Two aspartates sit side by side at the end of a target strand, followed by a glycine, and they are the most distinctive feature of this site. They put negative charge at the edge of an otherwise greasy surface, so a binder has to satisfy both characters at once. The target is a phosphoribosyltransferase from Nocardia (the sequence may be one domain of it), and the binder is a 70-residue minibinder.

Target sequence: MVFRDRVEAGSKLATHLMALRDADVVVLGLPRGGVPVAFQVARALRAPLDVLVIRKLGVPYQPELAFGAIGEDDTRVINTLVVRRTGLSEDDIDAVEKHERAELARRVDMYRQGRDGPPLRGRTVVLVDDGIATGA

Starting binder sequence: MERRFELEEIDIEFPPSMSPRERIIRALMLFRERARGRDGGRILRLRDRDIRIIVVIIRASEEEEEEEER

Folding the sequences together gives this model.
């Protein structure tokens, strides 16, 4: 099943999430495609909207296979099973991360322009991601 | 007739030292793997001691997905 556009997807998603209307919610959209959907959800829930800016860490020569992801505030999450299966060294991982952190910084500047996001601890966080069907 | 979001609830326990942003990224990675190759939208709920994370994964049109890498 494919939604015809992101506004339709956002409206239907908001219907499923209306029980959260009284909760302390923050909605995070993943650029680019997740943000329009997240906007519809945040509007319906009357919740703050922010972006979740990440870069996946792709296995060299097999970039659609991610071995991890990085985000703002020096966050890094590694899938150790993928690292083990592909035999990546620490140097391989560090090199991929270094390259992706440069691009992450550009994206953060573009989307955030120096603004702090809302605090997340103790809240209900709704992540909207819209780029999954083809595996990357 | 009308396609809807599939709802799943998964209990996951994150290490206490993991920051909220790390937990969110980890949850996203796990749920992208679970959504691989499946049709339609998914709403995945994750219970955690520190924050409640609800991951929503939506399948957009395929031409848009081809352009989202990097």
């Amino acid at each position: 099943m494919v939604f015809r556009d992101r506004v339709e997807a956002g409206s239907k998603l908001a219907t499923h999430l209306m029980a959260l209307r009284d909760a302390d919610v923050v909605v995070l959209g993943l650029p680019r495609g997740g943000v329009p959907v997240a906007f519809q959800v945040a509007r319906a829930l009357r919740a703050p909207l922010d972006v979740l800016v990440i870069r996946k860490l792709g296995v060299p020569y097999q970039p659609e296979l991610a071995f991890g992801a990085i985000g703002e505030d020096d966050t890094r999450v590694i899938n150790t099973l993928v690292v083990r299966r592909t035999g990546l060294s620490e140097d391989d991982i560090d090199a991929v991360e270094k390259h992706e952190r440069a691009e992450l910084a550009r994206r953060v500047d573009m989307y955030r322009q120096g603004r702090d996001g809302p605090p997340l601890r103790g809240r209900t966080v709704v992540l909207v991601d819209d780029g999954i069907a083809t595996g990357a | 007739m009308e396609r809807r979001f599939e709802l799943e609830e998964i209990d996951i326990e994150f290490p206490p030292s993991m920051s909220p942003r790390e937990r969110i990224i980890r949850a996203l990675m796990l749920f992208r793997e679970r959504a691989r190759g499946r049709d339609g939208g998914r709403i995945l709920r994750l219970r955690d001691r520190d924050i409640r994370i609800i991951v929503v994964i939506i399948r957009a049109s395929e031409e848009e997905e081809e352009e989202e890498e990097r």

The aspartates are Asp129 and Asp130. The target strand leading to them, from Thr124 to Val128, lines up with the binder's third strand (roughly residues 51 to 60), and the two chains pair backbone to backbone. The binder's first helix lies across a neighboring patch that includes Glu72, Thr75 and Val77 of the target, and its Arg32 forms a salt bridge with Asp129. Binder Phe5 and Ile43 reach a third patch around target Leu13 and His16.

Every structure and every verdict on binding here is computed; nothing was measured at the bench.

## Design 1: I43Q/R52L

Predicted binding by the I43Q/R52L design trails that of the incumbent, which here is the starting binder. Ile43, on the binder's second strand, rests against target Leu13 and His16. Gln43 loses Leu13 and only grazes His16 and Leu17. At position 52, on the third strand, Leu keeps what Arg had: backbone pairing with target Arg123 and Val125, and contact with Thr124. The likelier weak point is therefore Gln43, a polar side chain where a greasy one fitted, though the two mutations are not separated. The incumbent stays.

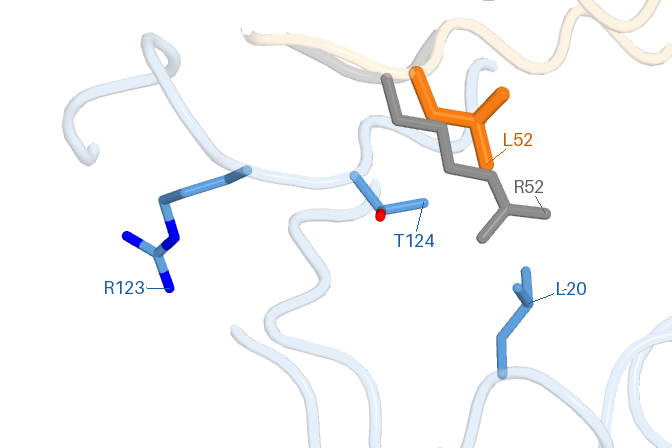
Close-up of R52L, with the old side chain in gray, the new one in orange and target residues Leu20, Arg123 and Thr124 in blue. Each close-up shows one of several predicted models, with close polar atoms joined by dashes; only those that persist from model to model count as bonds in the text.

## Design 2: I43K/E69V

Our calculations indicate that I43K/E69V disfavors complex formation with the target. Lys43 has no lasting contact with the target, so the Leu13 and His16 contacts of Ile43 are gone. Residue 69, in the binder's C-terminal tail, touches nothing before or after. The whole binder also settles into a different pose, and Ile54 lets go of target Thr124. A charged side chain probably suits the Leu13 patch poorly, in line with what Gln did there. The incumbent stays.

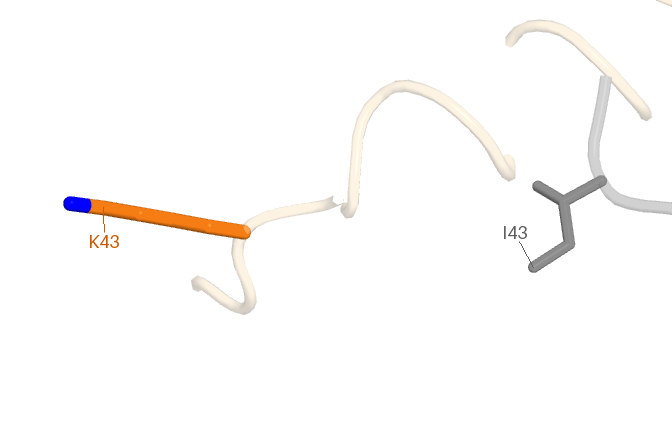
Close-up of I43K, with the old binder laid onto the new pose; no target residue is close enough to be drawn.

## Design 3: R52D/I58V

If we introduce R52D/I58V, what we should see is tighter binding, by prediction. Asp52 keeps the same backbone pairing with target Arg123 and Val125 and the same contact with Thr124. Val58, further along the third strand, holds on to target Phe3, Ala9 and the backbone of Asp129, but gives up Val37 and Asp130. The contact list alone doesn't explain the gain. One plausible inference is charge: Arg52 sat beside target Arg123, and Asp replaces that like charge with an opposite one. The mutations came together, so neither gets sole credit. Both carry forward in the new incumbent.

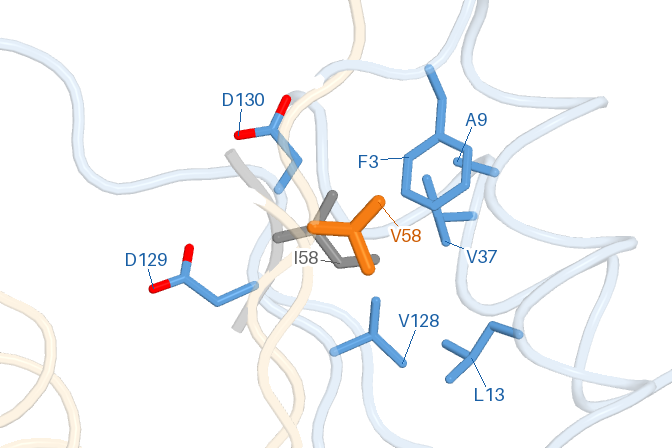
Close-up of I58V, with target residues Phe3, Ala9, Leu13, Val37, Val128, Asp129 and Asp130.

## Design 4: D50T/I57V

The interface after D50T/I57V is plausibly less stable, according to the model. Asp50, in the loop before the third strand, forms a salt bridge with target Arg121 and a backbone hydrogen bond with Gly122. Thr50 keeps only the second. Val57 trades Ile57's contact with target Asp129 for one with Ile132. Thr has no charge to offer Arg121, which probably accounts for some of the drop, but the smaller residue at 57 may matter too. The incumbent stays.

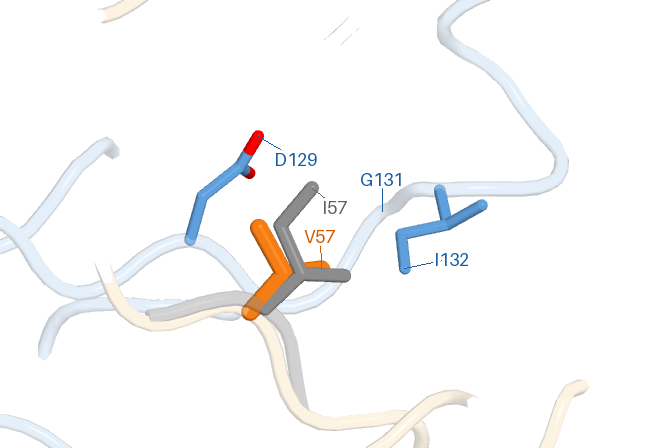
Close-up of I57V, with target residues Asp129, Gly131 and Ile132.

## Design 5: V56T/A60L

Predicted binding by the V56T/A60L design far surpasses that of the incumbent. Thr56, mid-strand, keeps everything Val56 had: contact with target Leu13 and backbone pairing with Leu127 and Asp129. Position 60, at the strand's far end, changes more. Ala60 touches target Asp5 and Arg6; Leu60 adds Phe3 and gains backbone pairing with Gly131 and Ala133. Elsewhere, the backbone of binder Phe5 now hydrogen-bonds to target His16. The larger greasy side chain beside Phe3 plausibly helps, but no variant tests either mutation alone. Both carry forward, joining Asp52 and Val58 in the new incumbent.

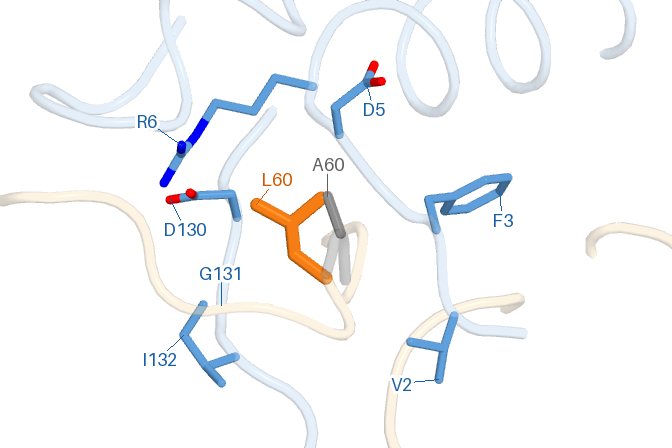
Close-up of A60L, with target residues Val2, Phe3, Asp5, Arg6, Asp130, Gly131 and Ile132.

## Design 6: D39E/E67K

Our calculations indicate that D39E/E67K disfavors complex formation with the target. Both positions are in loops, and neither touches the target in the incumbent. Glu39 now brushes target Met1, while Lys67 remains free. The losses are remote: Phe5 drops Met1 and its hydrogen bond to His16, and Glu22 drops Val77. A new salt bridge between binder Glu68 and target Arg6 doesn't make up for them. Nothing at the mutated positions explains the result. The incumbent stays.

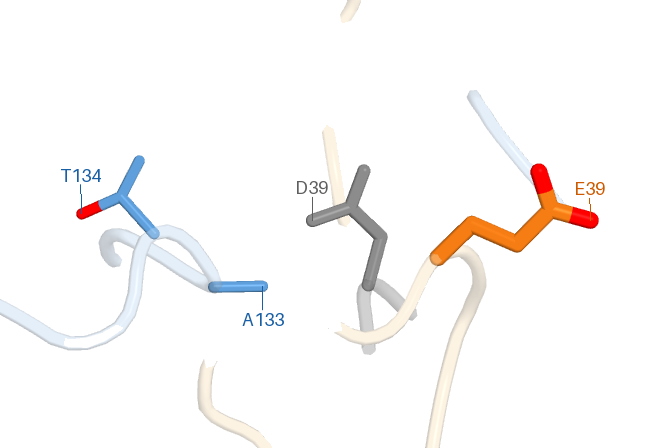
Close-up of D39E, with target residues Ala133 and Thr134.

## Design 7: I54V/R59K

If we introduce I54V/R59K, what we should see is looser binding, by prediction. Ile54, on the third strand, reaches target Leu20 and Val126. Val54 keeps Val126 and the backbone pairing with Val125 and Leu127, but loses Leu20. Lys59 keeps its backbone pairing with target Phe3 and its contact with Gly131, but loses Ala133. Val is one carbon shorter than Ile, which plausibly leaves Leu20 uncovered. The share owed to Lys59 can't be separated. The incumbent stays.

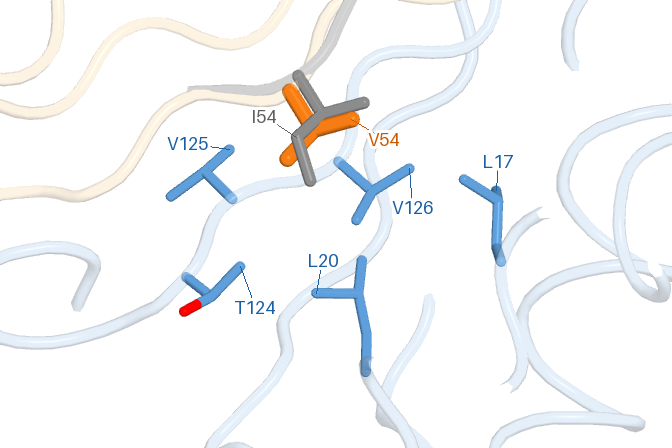
Close-up of I54V, with target residues Leu17, Leu20, Thr124, Val125 and Val126.

## Design 8: E13P/E65Q

The interface after E13P/E65Q is plausibly far less stable, according to the model. Yet Gln65 gains on paper: where Glu65 has no lasting contact, its side chain hydrogen-bonds to the backbone of target Gly131 and touches Ile132. Residue 13, in a loop, is clear of the target in both versions. Meanwhile, Phe5 loses Met1 and His16, and Glu33 on the helix loses its hydrogen bond to Asn79. These contacts don't account for so large a drop, and the two mutations can't be told apart. The incumbent stays.

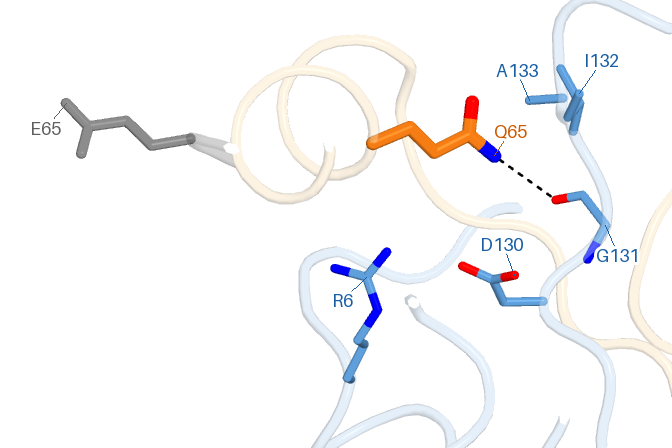
Close-up of E65Q, with the old binder laid onto the new pose and target residues Arg6, Asp130, Gly131, Ile132 and Ala133.

## Design 9: D52F/E69R

Predicted binding by the D52F/E69R design trails that of the incumbent by a wide margin. Phe52 reproduces the recorded contacts of Asp52, namely the backbone pairing with target Arg123 and Val125 and the touch on Thr124. Residue 69 is free of the target either way. What disappears at position 52 is the negative charge beside Arg123, a reasonable suspect that also fits the earlier Arg and Leu variants. It remains an inference, since the contacts are unchanged and E69R came along. The incumbent stays.

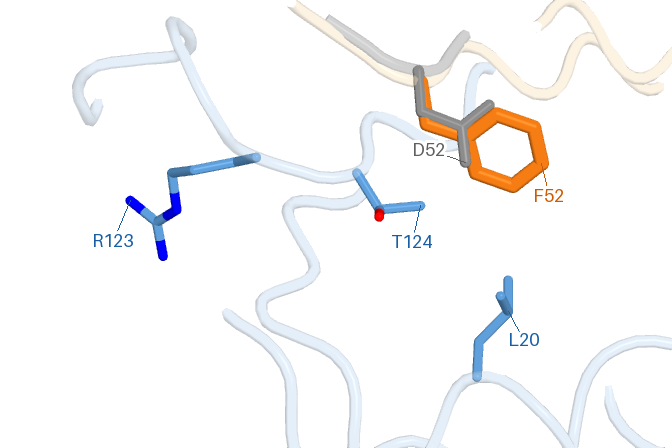
Close-up of D52F, with target residues Leu20, Arg123 and Thr124.

## Design 10: S19L/S61K

Our calculations indicate that S19L/S61K strongly disfavors complex formation with the target. Ser19, just ahead of the first helix, lightly touches target Thr75 and Arg121; Leu19 keeps only the light touch on Thr75. Ser61, just past the third strand, pairs backbone to backbone with target Phe3. Lys61 loses that pairing and merely skims Val2 and Phe3. The lost pairing is a likely contributor, but the pair of mutations isn't split and the drop is large for what is visible. The incumbent stays.

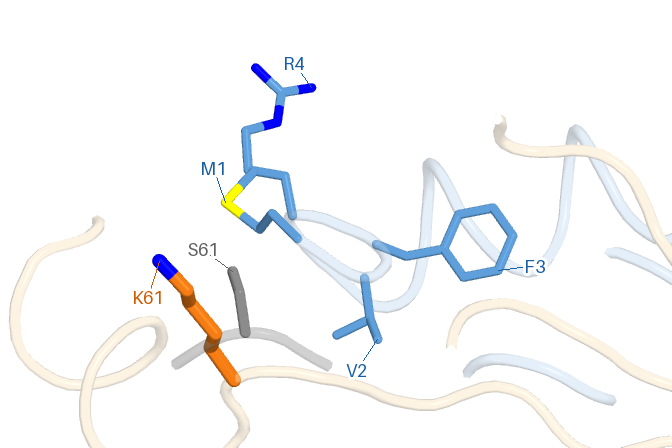
Close-up of S61K, with target residues Met1, Val2, Phe3 and Arg4.

## Design 11: I24L/R26F

If we introduce I24L/R26F, what we should see is looser binding, by prediction. Both residues are on the first helix. Leu24 keeps target Val125 and exchanges Leu28 for Leu120 and Leu127, hardly a loss on paper. Arg26 lies against target Val77 while its side chain hydrogen-bonds to the backbone of Ile78. Phe26 keeps Val77 but has no polar group to make that hydrogen bond, which is the more plausible cause. The incumbent stays.

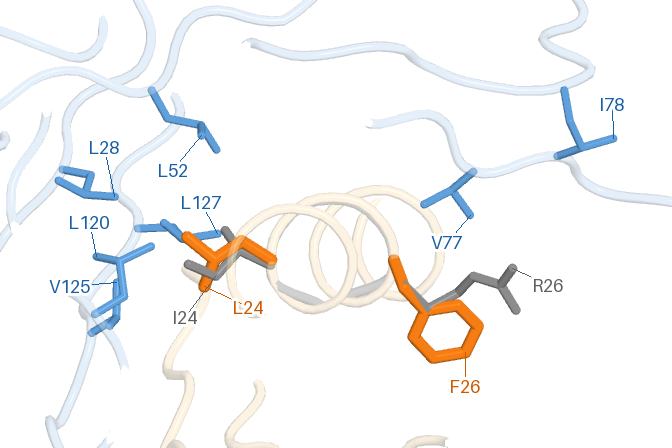
Close-up of I24L and R26F, with target residues Leu28, Leu52, Val77, Ile78, Leu120, Val125 and Leu127.

## Design 12: E22L/I57T

The interface after E22L/I57T is plausibly less stable, according to the model. Glu22, on the helix, touches target Thr75 and Val77; Leu22 keeps only Thr75. Ile57 lies against Asp129 and Asp130, whereas the side chain of Thr57 hydrogen-bonds to the backbone of Asp129 and Gly131. Those new hydrogen bonds evidently don't compensate for whatever is lost. Thr, like the Val tried earlier at 57, is smaller than Ile, so lost bulk may be part of it, but E22L clouds the reading. The incumbent stays.

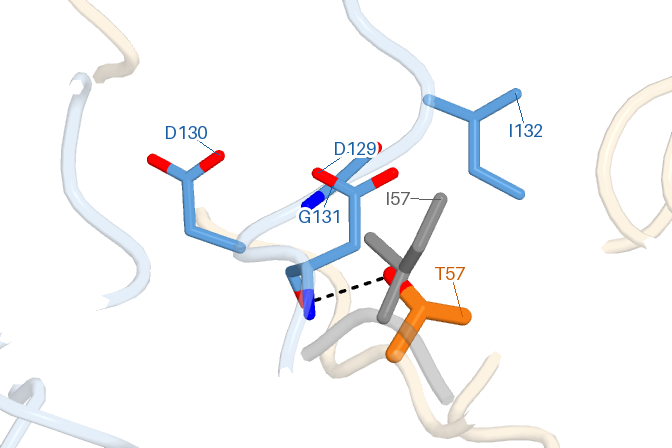
Close-up of I57T, with target residues Asp129, Asp130, Gly131 and Ile132.

## Design 13: L28A/E64A

Predicted binding by the L28A/E64A design trails that of the incumbent. Leu28, on the helix, sits against target Leu127, and Ala28 scarcely reaches it. Glu64, past the third strand, has no lasting contact in the incumbent, while the backbone of Ala64 hydrogen-bonds to target Arg6. With a gain at 64 and a loss at 28, the small Ala28 is the likelier culprit: it covers less of a greasy neighbor. The incumbent stays.

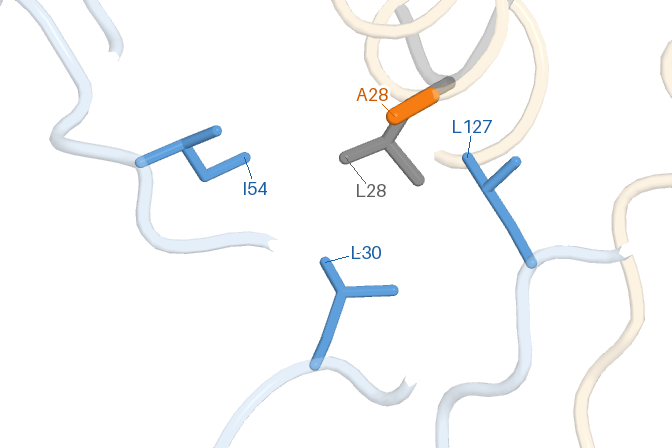
Close-up of L28A, with target residues Leu30, Ile54 and Leu127.

## Design 14: I54V/L60F

Our calculations indicate that I54V/L60F disfavors complex formation with the target. Val54 again loses target Leu20 while keeping Val126 and its backbone pairing. Phe60 keeps Phe3, Asp5 and Arg6 and adds Ala9, Val37 and Asp130, but the backbone pairing with Gly131 and Ala133 is gone. More side-chain contact doesn't rescue the design. The bulkier ring may sit less easily at the strand's end, though I54V could carry much of the blame. The incumbent stays.

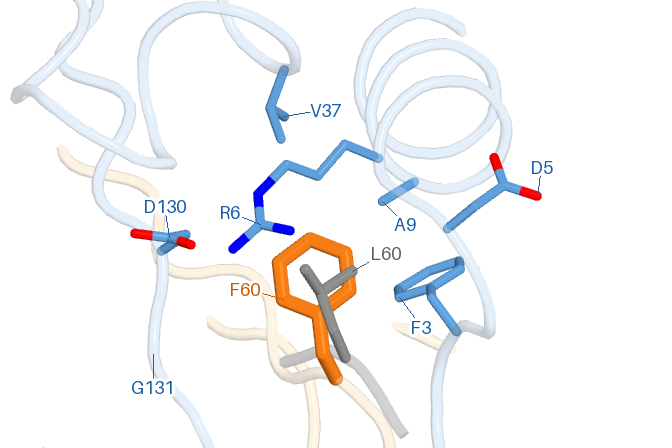
Close-up of L60F, with target residues Phe3, Asp5, Arg6, Ala9, Val37, Asp130 and Gly131.

## Design 15: T56F/E63I

If we introduce T56F/E63I, what we should see is much looser binding, by prediction. Phe56 keeps the contact with target Leu13 and the backbone pairing with Leu127 and Asp129, and residue 63 is free of the target before and after. Nearby, Ile57 loses Asp130. The recorded contacts don't explain so large a drop. Phe is much bulkier than Thr or the original Val, so crowding is a fair guess, no more. The incumbent stays.

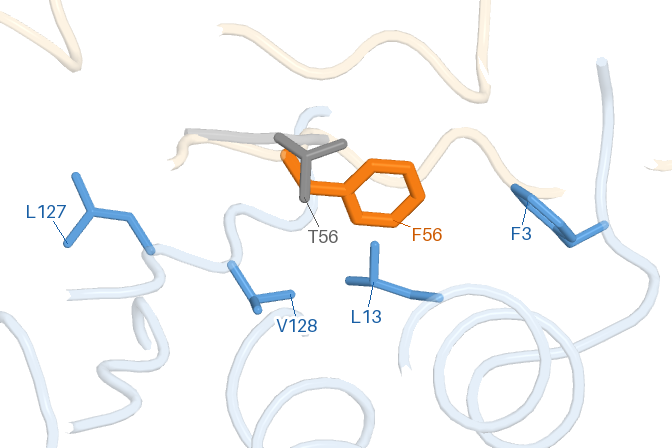
Close-up of T56F, with target residues Phe3, Leu13, Leu127 and Val128.

## Design 16: V58E/R59V

The interface after V58E/R59V is plausibly far less stable, according to the model. Val58 nestles among target Phe3, Ala9, Val37 and Asp130 and pairs with the backbones of Asp129 and Gly131. Glu58 keeps only Ala9 and the Asp129 pairing. Val59 loses Arg59's backbone pairing with Phe3 and its contacts with Gly131 and Ala133, touching Ile132 instead. An acidic side chain in a greasy pocket next to two aspartates is a poor match in charge and polarity, though R59V probably adds to the damage. The incumbent stays.

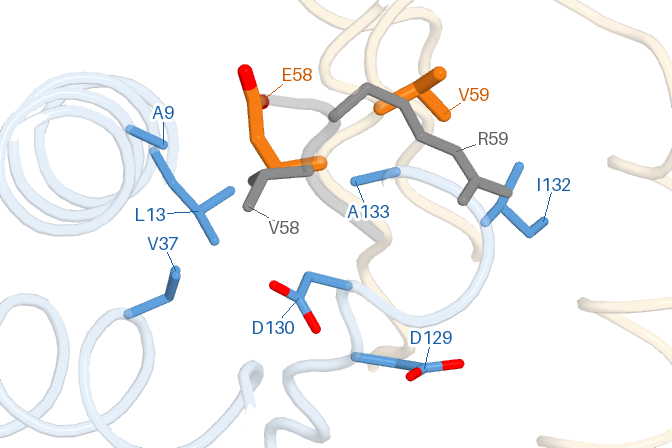
Close-up of V58E and R59V, with target residues Ala9, Leu13, Val37, Asp129, Asp130, Ile132 and Ala133.

## The best design and what this target wants

The best design is the one from V56T/A60L, which also carries R52D/I58V. It is predicted to bind far better than the starting binder.

Final binder sequence: MERRFELEEIDIEFPPSMSPRERIIRALMLFRERARGRDGGRILRLRDRDIDIIVTIVRLSEEEEEEEER

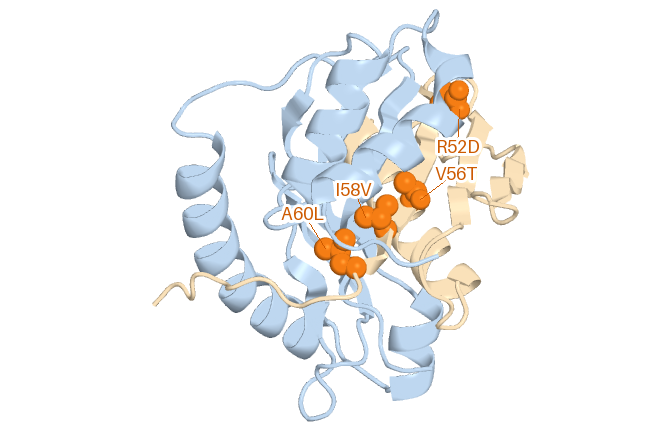
The whole final complex, with the target in pale blue, the binder in pale orange and the side chains that differ from the start as orange spheres.

The predictions favor a binder whose third strand pairs closely with the target strand from Arg123 to Asp129 and on to Ala133. Along it, position 52 does best as Asp, beside Arg123; Arg, Leu and Phe all fare worse in their pairings. Position 54 favors Ile, which reaches Leu20; Val ranks lower both times it is tried, each time with a partner mutation. Position 56 favors a small side chain, with Thr in the best design and Phe in a much weaker one. Position 57 favors Ile over Val or Thr. Position 58 wants a compact greasy residue such as Val, and an acid there looks costly. Position 59 favors Arg over Lys or Val, and position 60 favors Leu over Ala or Phe, though no mutation at either was tested alone.

Off that strand, position 43 favors Ile against Leu13, with Gln and Lys both ranking lower. Asp50 suits Arg121. On the helix, Leu28 covers Leu127 and Arg26 serves both Val77 and the backbone of Ile78. Arg21, facing Glu72 and Asp73, and Arg32, facing Asp129, make sensible charge pairs, but neither was varied.

What to avoid, on these predictions, is polar or charged side chains against the greasy patches, trimming side chains that fill them, and trading strand pairing for extra side-chain contact. Loop positions that seem clear of the target deserve caution too: designs with mutations there also rank lower, for reasons the contacts don't show. Because every design changes two residues at once, these are leanings to test one mutation at a time.